# Editing an antibody Fv against the UPF0235 protein CVT80_05070

The target was CVT80_05070, a UPF0235 protein from Alphaproteobacteria, and the sequence used may represent one domain of it. The site was a patch of β-strands bordered by loops.

Target sequence: MAARPRVSAEFDPAPFLDGTPFAVRATPRAGAEALRCEPGPPPVLHVRVTAPPDAGRANAAVVALLARALGVPKTRLELLRGGSGRDKLFRVRP

Starting antibody Fv: VH: EVQLVESGAEVKKPGSSVKVSCKASGYTLSDYYMHWVRQAPGQGLEWMGGIILVSGTTYYAQKFQGRVTITADESTSTAYMELSSLRSEDTAVYYCARERPSEKDGKAVWGQGTTVTVSS VL: QSALTQPASVSGSLGQSVTISCTGTSSDVIDIFFVSWYQQHPGKAPNLMIYEDKRASGVSNRFSGSKSGNTASLTISGLQAEDEADYYCSSLQLLLTSVFGGGTKLTVL

Backbone model:
Amino acid sequence: MAARPRVSAEFDPAPFLDGTPFAVRATPRAGAEALRCEPGPPPVLHVRVTAPPDAGRANAAVVALLARALGVPKTRLELLRGGSGRDKLFRVRP
Amino acid sequence: EVQLVESGAEVKKPGSSVKVSCKASGYTLSDYYMHWVRQAPGQGLEWMGGIILVSGTTYYAQKFQGRVTITADESTSTAYMELSSLRSEDTAVYYCARERPSEKDGKAVWGQGTTVTVSS
Amino acid sequence: QSALTQPASVSGSLGQSVTISCTGTSSDVIDIFFVSWYQQHPGKAPNLMIYEDKRASGVSNRFSGSKSGNTASLTISGLQAEDEADYYCSSLQLLLTSVFGGGTKLTVL
């Protein structure tokens, strides 16, 4: 049912798993779900979701995509900043 | 329930160093990003640096690069800020502050402030 | 030179509204990411008023924060005498460094 996200073949989730906050730039209403890492410093995860731009649905779609790409449960992802904007700060709870 | 308690006031001579401690209670230091902010008498707030508590990664304002060292000891839930080569213009109140507001009441989680006076 | 520019002072009469601006460095611009606003009365520690676009718990709904482009704004409506204080914006950057504006003294007339 949900479109499979495009993740860069060279995406390494390990740097994002240690509880250090990381930057996400979200694009709602995209044609397909995708994730790419803009290398640092700092690295920025560019996340495209098909969900509409309203904050609740866009944020839920971003969390779902990040959880899949990072290989962690959604409950370990924490939105620290940027709930209503395209620039967001997340961490994976240790 | 969440508190940050800083060490007591200090009087220092120029050229010496000061190390201010910031002990957390109500949560572990590994949970978040901790900042150090100072305010000289009659002046504004000035960010000095911070530490990502789980990884120990530090970030410093360019102005303080080379003079400030921020560390943490997870076993005692205590963060430290050391400022070296003290000058009279370093006389200020030094605050530790958690990045995220308290989950309990939505208020800022800052230490009470540590007054450091640099005089000969 | 703060990377965040605030007016040095603003004033307003009791019952009026004022807006305090906080503007990042202009043309090469990724300057205003995650903004907070603090109120500081003389001799006191700063008090968080706005965390991005949300009021801190217990803060009057007379205070609101907004952001448009590279400028964040704190608006205080229905000015009261106790609103007289210094106000600081701060921004947490994507590099995880932070910066404060220079502060704005609000005088209530």
């Amino acid at each position: 049912m949900a479109a499979r996200p495009r993740v860069s073949a060279e995406f390494d989730p390990a740097p994002f798993l240690d509880g250090t906050p990381f930057a996400v730039r979200a694009t709602p209403r995209a044609g397909a779900e995708a994730l790419r890492c803009e290398p640092g410093p700092p690295p920025v995860l560019h996340v495209r979701v098909t969900a509409p731009p309203d904050a609740g649905r866009a944020n839920a779609a971003v969390v779902a995509l990040l959880a899949r790409a990072l290989g962690v449960p959604k409950t370990r992802l924490e939105l620290l900043r940027g709930g209503s904007g395209r620039d967001k700060l997340f961490r994976v709870r240790p | 329930e969440v508190q940050l308690v800083e060490s007591g006031a200090e009087v220092k001579k120029p050229g010496s160093s000061v190390k201010v401690s910031c002990k957390a209670s109500g949560y572990t230091l590994s949970d978040y990003y901790m900042h150090w902010v100072r305010q000289a008498p009659g002046q504004g707030l000035e960010w000095m640096g911070g530490i990502i508590l789980v990884s120990g990664t530090t970030y410093y304002a360019q102005k303080f690069q080379g003079r400030v060292t921020i560390t943490a000891d997870e076993s005692t839930s205590t963060a430290y800020m050391e400022l070296s080569s003290l000058r009279s213009e370093d006389t200020a109140v030094y605050y530790c502050a958690r990045e995220r507001p308290s989950e309990k009441d939505g208020k800022a989680v800052w230490g009470q402030g540590t007054t450091v006076t640099v005089s000969s | 030179q703060s990377a965040l520019t605030q007016p040095a002072s603003v004033s307003g009469s009791l019952g009026q509204s004022v807006t305090i601006s906080c503007t990042g460095t202009s043309s090469d611009v990724i300057d205003i990411f995650f903004v907070s606003w603090y109120q500081q009365h003389p001799g006191k520690a700063p008090n968080l008023m706005i965390y991005e676009d949300k009021r801190a718990s217990g803060v009057s709904n007379r205070f609101s924060g907004s952001k448009s482009g590279n400028t964040a704004s704190l608006t205080i409506s229905g000015l009261q005498a106790e609103d007289e204080a210094d106000y600081y914006c701060s921004s947490l950057q994507l590099l995880l460094t932070s910066v404060f504006g220079g502060g704005t003294k609000l005088t209530v007339l």

Binder residues carry HC for the heavy chain or LC for the light chain, and residues without a prefix belong to the target. Numbering is sequential along each chain. Every structure and binding outcome here was computed, and nothing was measured.

The target's strands presented hydrophobic L80 and L89 among charged residues such as R81, D87 and R91. In the starting model, R81 formed salt bridges with HC E99 and LC E52 and a hydrogen bond with LC S36. LC F34 lay across the strands, while CDR-H2 met the loop containing T20 and P21. Each variant was compared with the parent sequence, meaning the best design up to that point.

## LC S36G

The LC S36G variant was predicted to bind far more weakly. The serine, in CDR-L1, had hydrogen-bonded to R81, and with glycine there the Fv could not be placed reliably. Glycine has no hydroxyl and makes the backbone more flexible, and either effect could have undermined the site around R81. The parent sequence was kept.

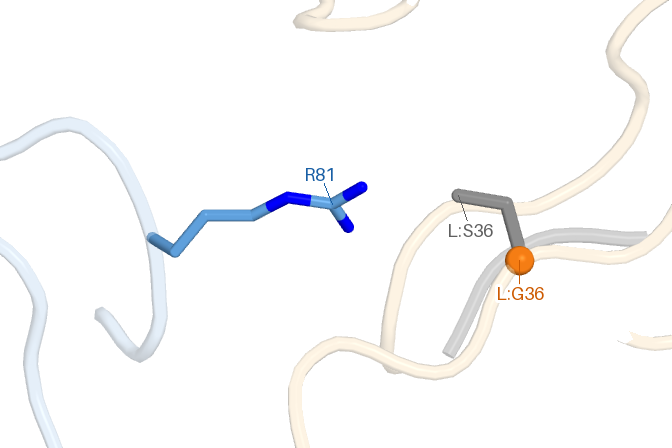
LC S36G overlaid on the parent pose near target R81, with the old side chain in gray, the new residue in orange and the target in blue. Each close-up shows one of several predicted models, with close polar atoms joined by dashes; the discussion ignores those that don't recur across predictions.

## HC P101L + HC E103D

Combining HC P101L + HC E103D in CDR-H3 gave a better predicted binder. Neither original residue had made steady contact with the target, whereas the new leucine rested against L80 and the aspartate against R81. The HC R100 backbone also gained a hydrogen bond to R81, and LC L94 reached D87. In exchange, HC I52 lost contact with T20 and LC E52 loosened its hold on R81 and G82.

Pairing leucine with leucine is a plausible benefit, as is freeing the loop from a proline, but the edits came together and neither can take sole credit. Both were carried forward.

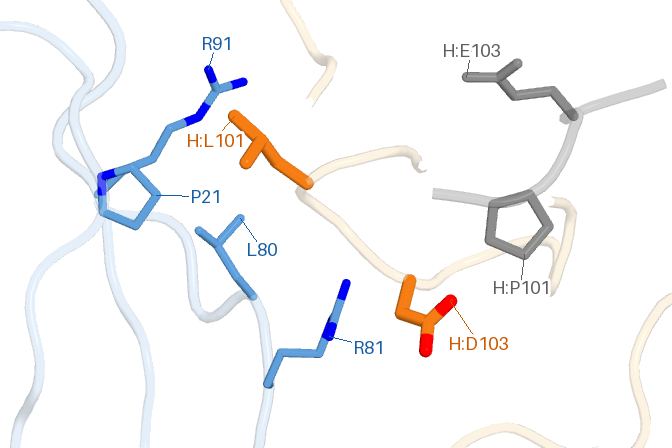
HC P101L + HC E103D with target P21, L80, R81 and R91, the old binder overlaid on the new pose.

## LC L94S

With LC L94S, the modelled interaction got weaker. This CDR-L3 leucine had leaned on A23 and D87, while serine only grazed P42. LC F34 picked up contact with G82, but that apparently did not make up for the smaller side chain. The leucine stayed.

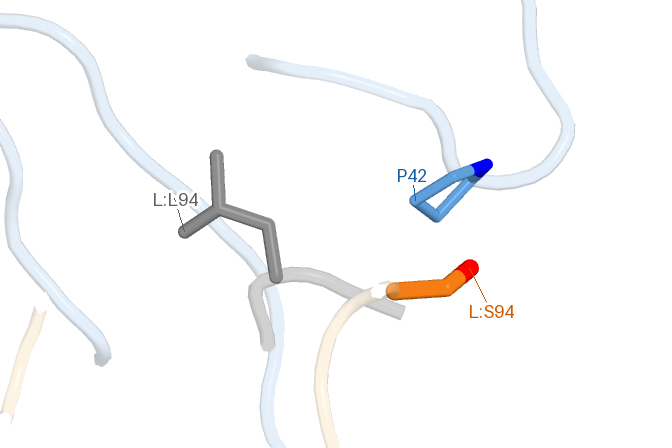
LC L94S near target P42, with the old binder overlaid on the new pose.

## LC E52Q + LC L94V

The calculation disfavored LC E52Q + LC L94V. The glutamate had been only in light contact with R81 and G82, and glutamine made no lasting contact. Valine kept the leucine's contact with D87 but did not reach A23. Removing a negative charge near R81 and shortening a hydrophobic side chain could each have contributed. Neither edit was retained.

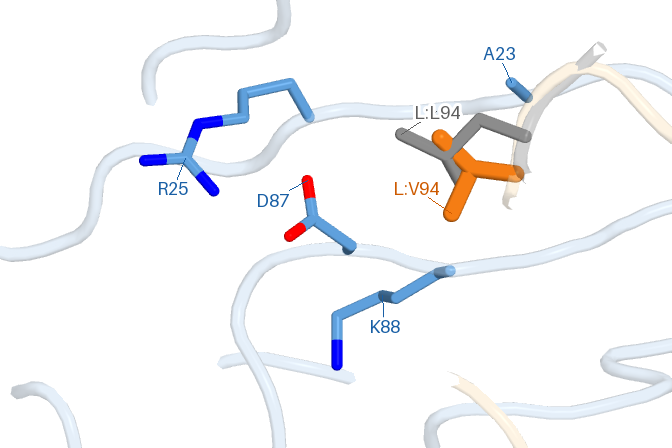
LC L94V with target A23, R25, D87 and K88.

## HC E99W + LC L94W

HC E99W + LC L94W made a far poorer predicted binder and was dropped. The original residues had supplied a salt bridge to R81 and packing against A23 and D87, respectively, and the variant had no dependable binding geometry. Tryptophan cannot replace the glutamate's charge, and its bulk may have been hard to fit at either position.

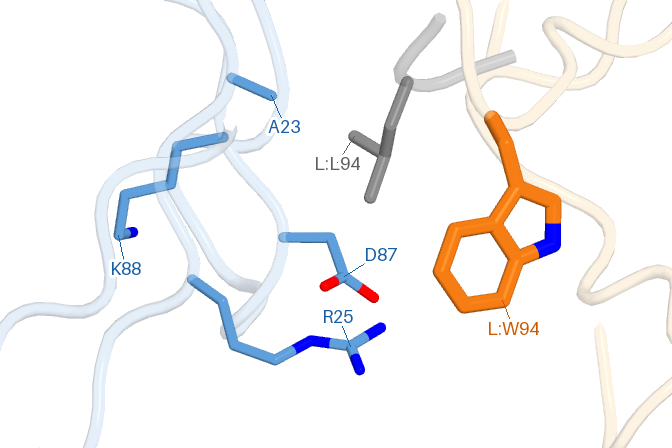
LC L94W overlaid on the parent pose, with target A23, R25, D87 and K88.

## HC S55D

Predicted binding weakened with HC S55D in CDR-H2. Serine had hydrogen-bonded to T20, while aspartate found no stable partner. The neighbors suffered too, as HC V54 lost G19 and HC T57 lost T20, and elsewhere HC D31 came close to the like-charged E78. A negative side chain may be unwelcome beside a target loop that already carries D18. The parent sequence was unchanged.

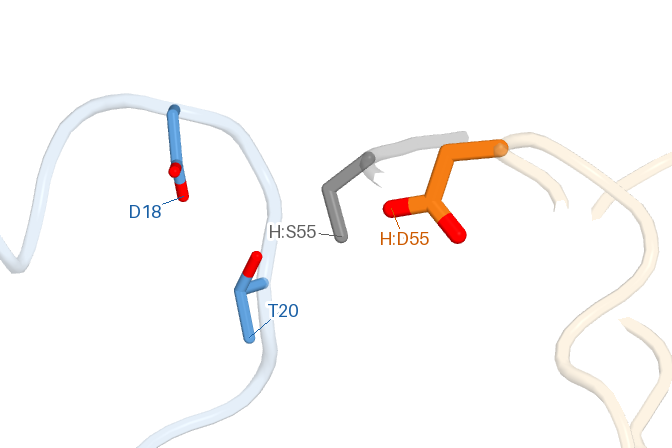
HC S55D beside target D18 and T20.

## HC I52Q

HC I52Q was strongly disfavored by the calculation and was not kept. Glutamine still lay against P21, as isoleucine had. The hydrogen bond from HC S55 to T20 disappeared, along with the contacts of HC D103 with R81 and LC L94 with D87, although the light chain gained contacts at R81 and G82.

These mixed changes do not readily explain so large a drop. One possibility is that the nonpolar ring of P21 is better served by a branched hydrocarbon than by an amide.

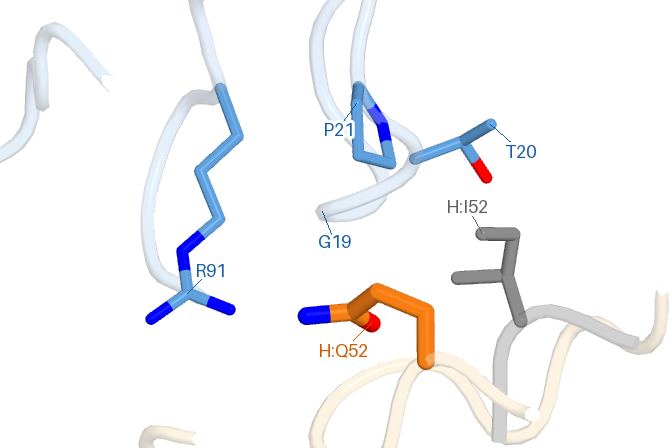
HC I52Q with target G19, T20, P21 and R91.

## HC I52N

At the same position, HC I52N was predicted to bind much more weakly. Where isoleucine had sat against P21, the asparagine variant yielded no trustworthy pose. Both amides therefore fared badly despite their different lengths, suggesting that polarity was the problem. Isoleucine remained.

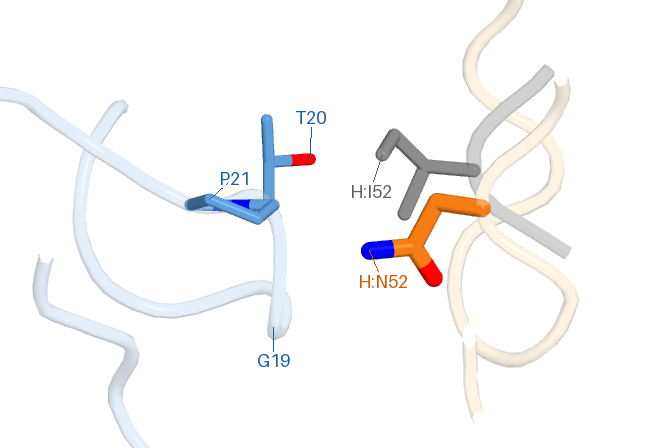
HC I52N with target G19, T20 and P21.

## HC E99Y + LC L96V

The modelled interaction became far weaker with HC E99Y + LC L96V, and both edits were discarded. Tyrosine removed the charge that had paired with R81, and valine shortened a side chain that had touched both P21 and L89. No reliable complex emerged. Both variants that replaced HC E99 had fared very poorly, but each carried a second edit, so the glutamate's own share was unresolved.

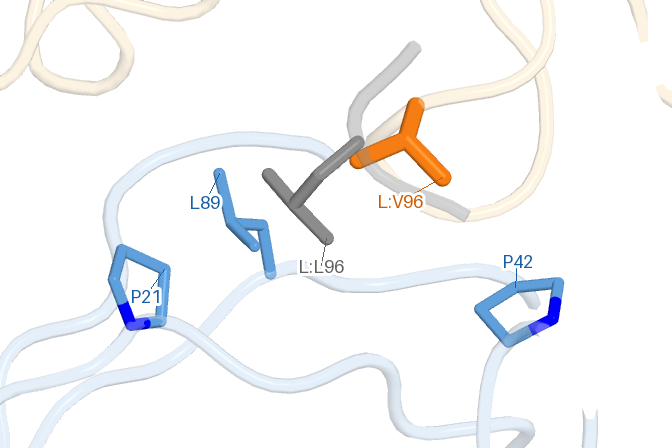
LC L96V with target P21, P42 and L89.

## LC L95N

The LC L95N variant was predicted to bind more tightly. Asparagine sat against P42, as leucine had, and the contact changes lay elsewhere. LC E52 regained its packing with R81 and its hydrogen bond to the G82 backbone, LC F34 added contact with G82, and HC D103 eased away from R81. The benefit may thus have come indirectly, through the seating of the light chain. This variant became the parent sequence.

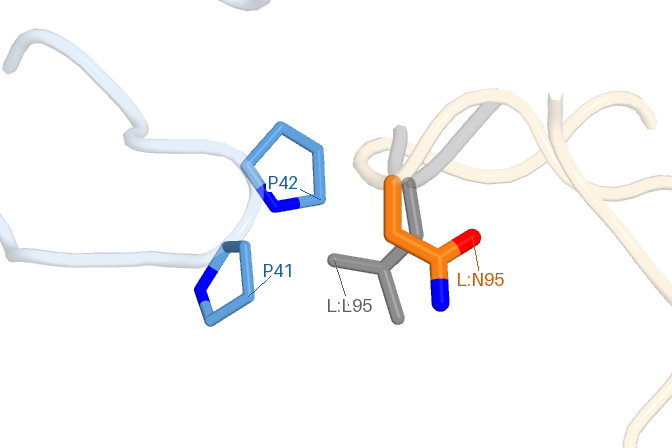
LC L95N next to target P41 and P42.

## HC S55R

HC S55R left predicted binding about the same. Arginine traded the serine's hydrogen bond to T20 for packing and a salt bridge with D18. As with aspartate here, HC V54 lost G19 and HC T57 lost T20. The new charge pair seems to have roughly offset the poorer fit of the loop, and the serine was kept.

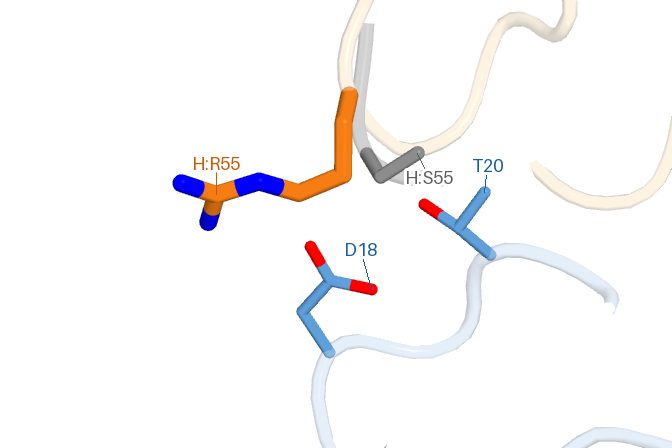
HC S55R beside target D18 and T20.

## LC L96D

LC L96D produced a much poorer predicted binder. Leucine had bridged P21 and L89, and with aspartate the binding mode became uncertain. Pressing a carboxylate against those nonpolar residues would strip away its water without supplying a partner, which probably explains the result. The edit was set aside.

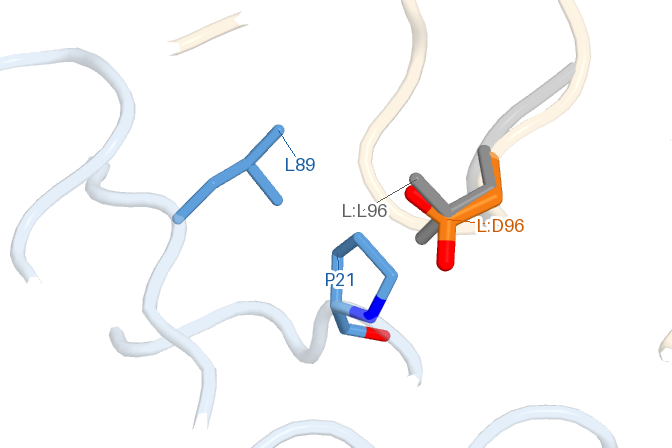
LC L96D overlaid on the parent pose, with target P21 and L89.

## HC T57K

The calculation favored HC T57K. Threonine had both touched T20 and hydrogen-bonded to it. Lysine gave up that bond but stayed against T20 and formed a salt bridge with D18, while LC L94 lost contact with D87.

Unlike HC S55R, this edit reached D18 with the contacts of HC V54 and HC S55 intact, which may be why a positive charge paid off here. It joined the parent sequence.

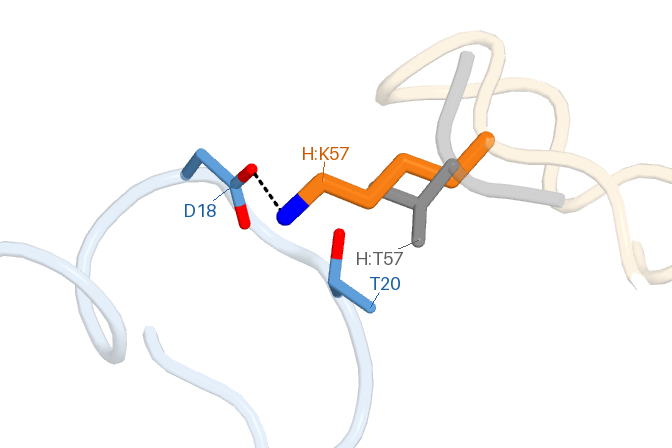
HC T57K beside target D18 and T20.

## LC F34L + LC L94D

Predicted binding fell sharply with LC F34L + LC L94D. The phenylalanine had spanned R81, G82, D87, K88 and L89, of which leucine retained only R81 and D87. The aspartate left A23 for R25 and V44, forming a salt bridge with R25 but approaching the negatively charged E38.

LC F33 and HC D103 gained contacts, while HC V54 lost G19 and P94 and HC L101 lost R91. Losing the broad aromatic surface is a plausible cause, though it cannot be separated from the added charge. Neither edit was carried forward.

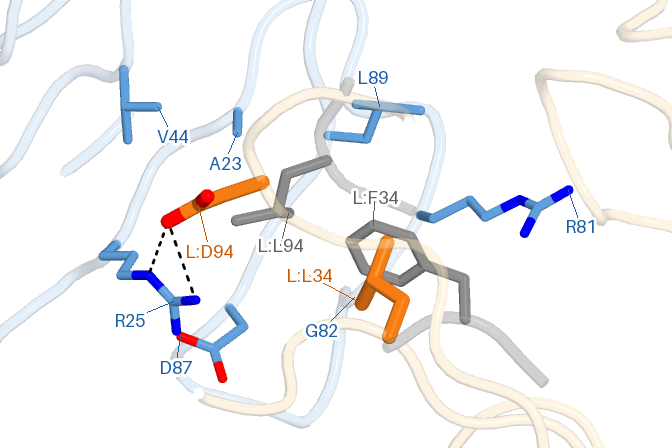
LC F34L + LC L94D with target A23, R25, V44, R81, G82, D87 and L89.

## HC S30Q + HC D103V

With HC S30Q + HC D103V, the modelled interaction was essentially unchanged. Glutamine, like serine, only brushed R91. Valine settled against R81, where aspartate had skimmed L80 and R81, but the HC R100 backbone lost its hydrogen bond to R81. Gain and loss may have cancelled, and the parent sequence stood.

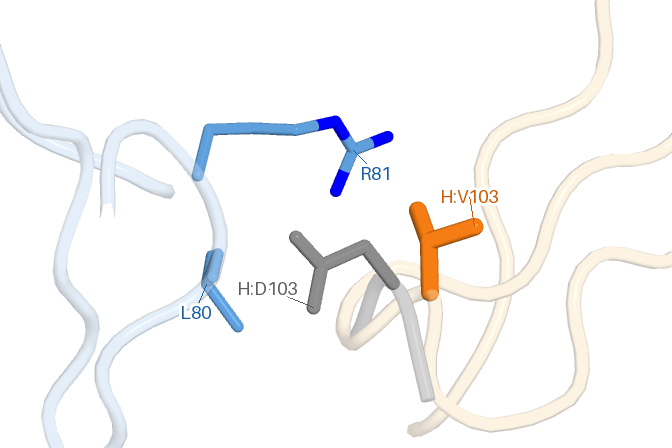
HC D103V near target L80 and R81.

## The best design and what the target wants

The top-ranked design carried HC T57K + HC P101L + HC E103D + LC L95N. It was predicted to bind far more tightly than the start, and its interface was modelled with confidence.

Final sequence: VH: EVQLVESGAEVKKPGSSVKVSCKASGYTLSDYYMHWVRQAPGQGLEWMGGIILVSGKTYYAQKFQGRVTITADESTSTAYMELSSLRSEDTAVYYCARERLSDKDGKAVWGQGTTVTVSS VL: QSALTQPASVSGSLGQSVTISCTGTSSDVIDIFFVSWYQQHPGKAPNLMIYEDKRASGVSNRFSGSKSGNTASLTISGLQAEDEADYYCSSLQLNLTSVFGGGTKLTVL

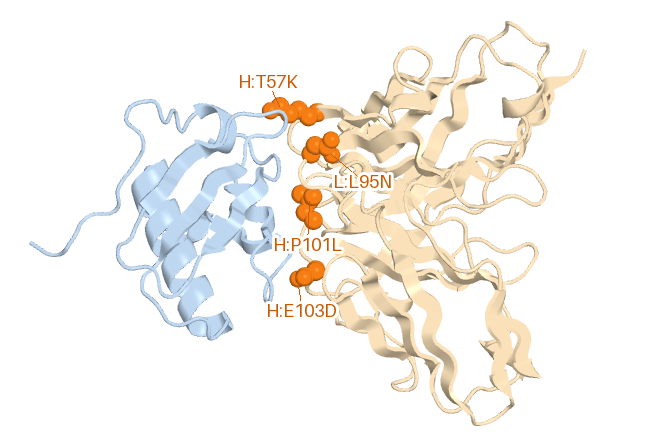
The final complex, with the target in pale blue, the binder in pale orange and side chains that differ from the start as orange spheres.

The predictions favored acidic and hydrogen-bonding partners around R81. In the final model these were HC E99, LC E52 and the backbones of HC R100 and HC L101. Serine was also strongly preferred to glycine at LC 36, although its starting hydrogen bond was not among the final contacts.

Hydrophobic side chains carried much of the remaining interface: HC I52 on P21, LC L96 between P21 and L89, HC L101 on L80, LC L94 on A23, and aromatic LC F34 across the strands. Single edits supported HC I52, LC L96 and LC L94 directly, while the case for the others rested on contacts and paired edits. At the target's loops, the calculation favored lysine at HC 57 to pair with D18 and asparagine over leucine at LC 95, with serine at HC 55 hydrogen-bonding to T20.

By the same predictions, the changes to avoid were amides at HC 52, acids at HC 55 or LC 96, serine at LC 94 and glycine at LC 36. Replacing HC E99 or LC F34 also looked risky, though neither was changed alone.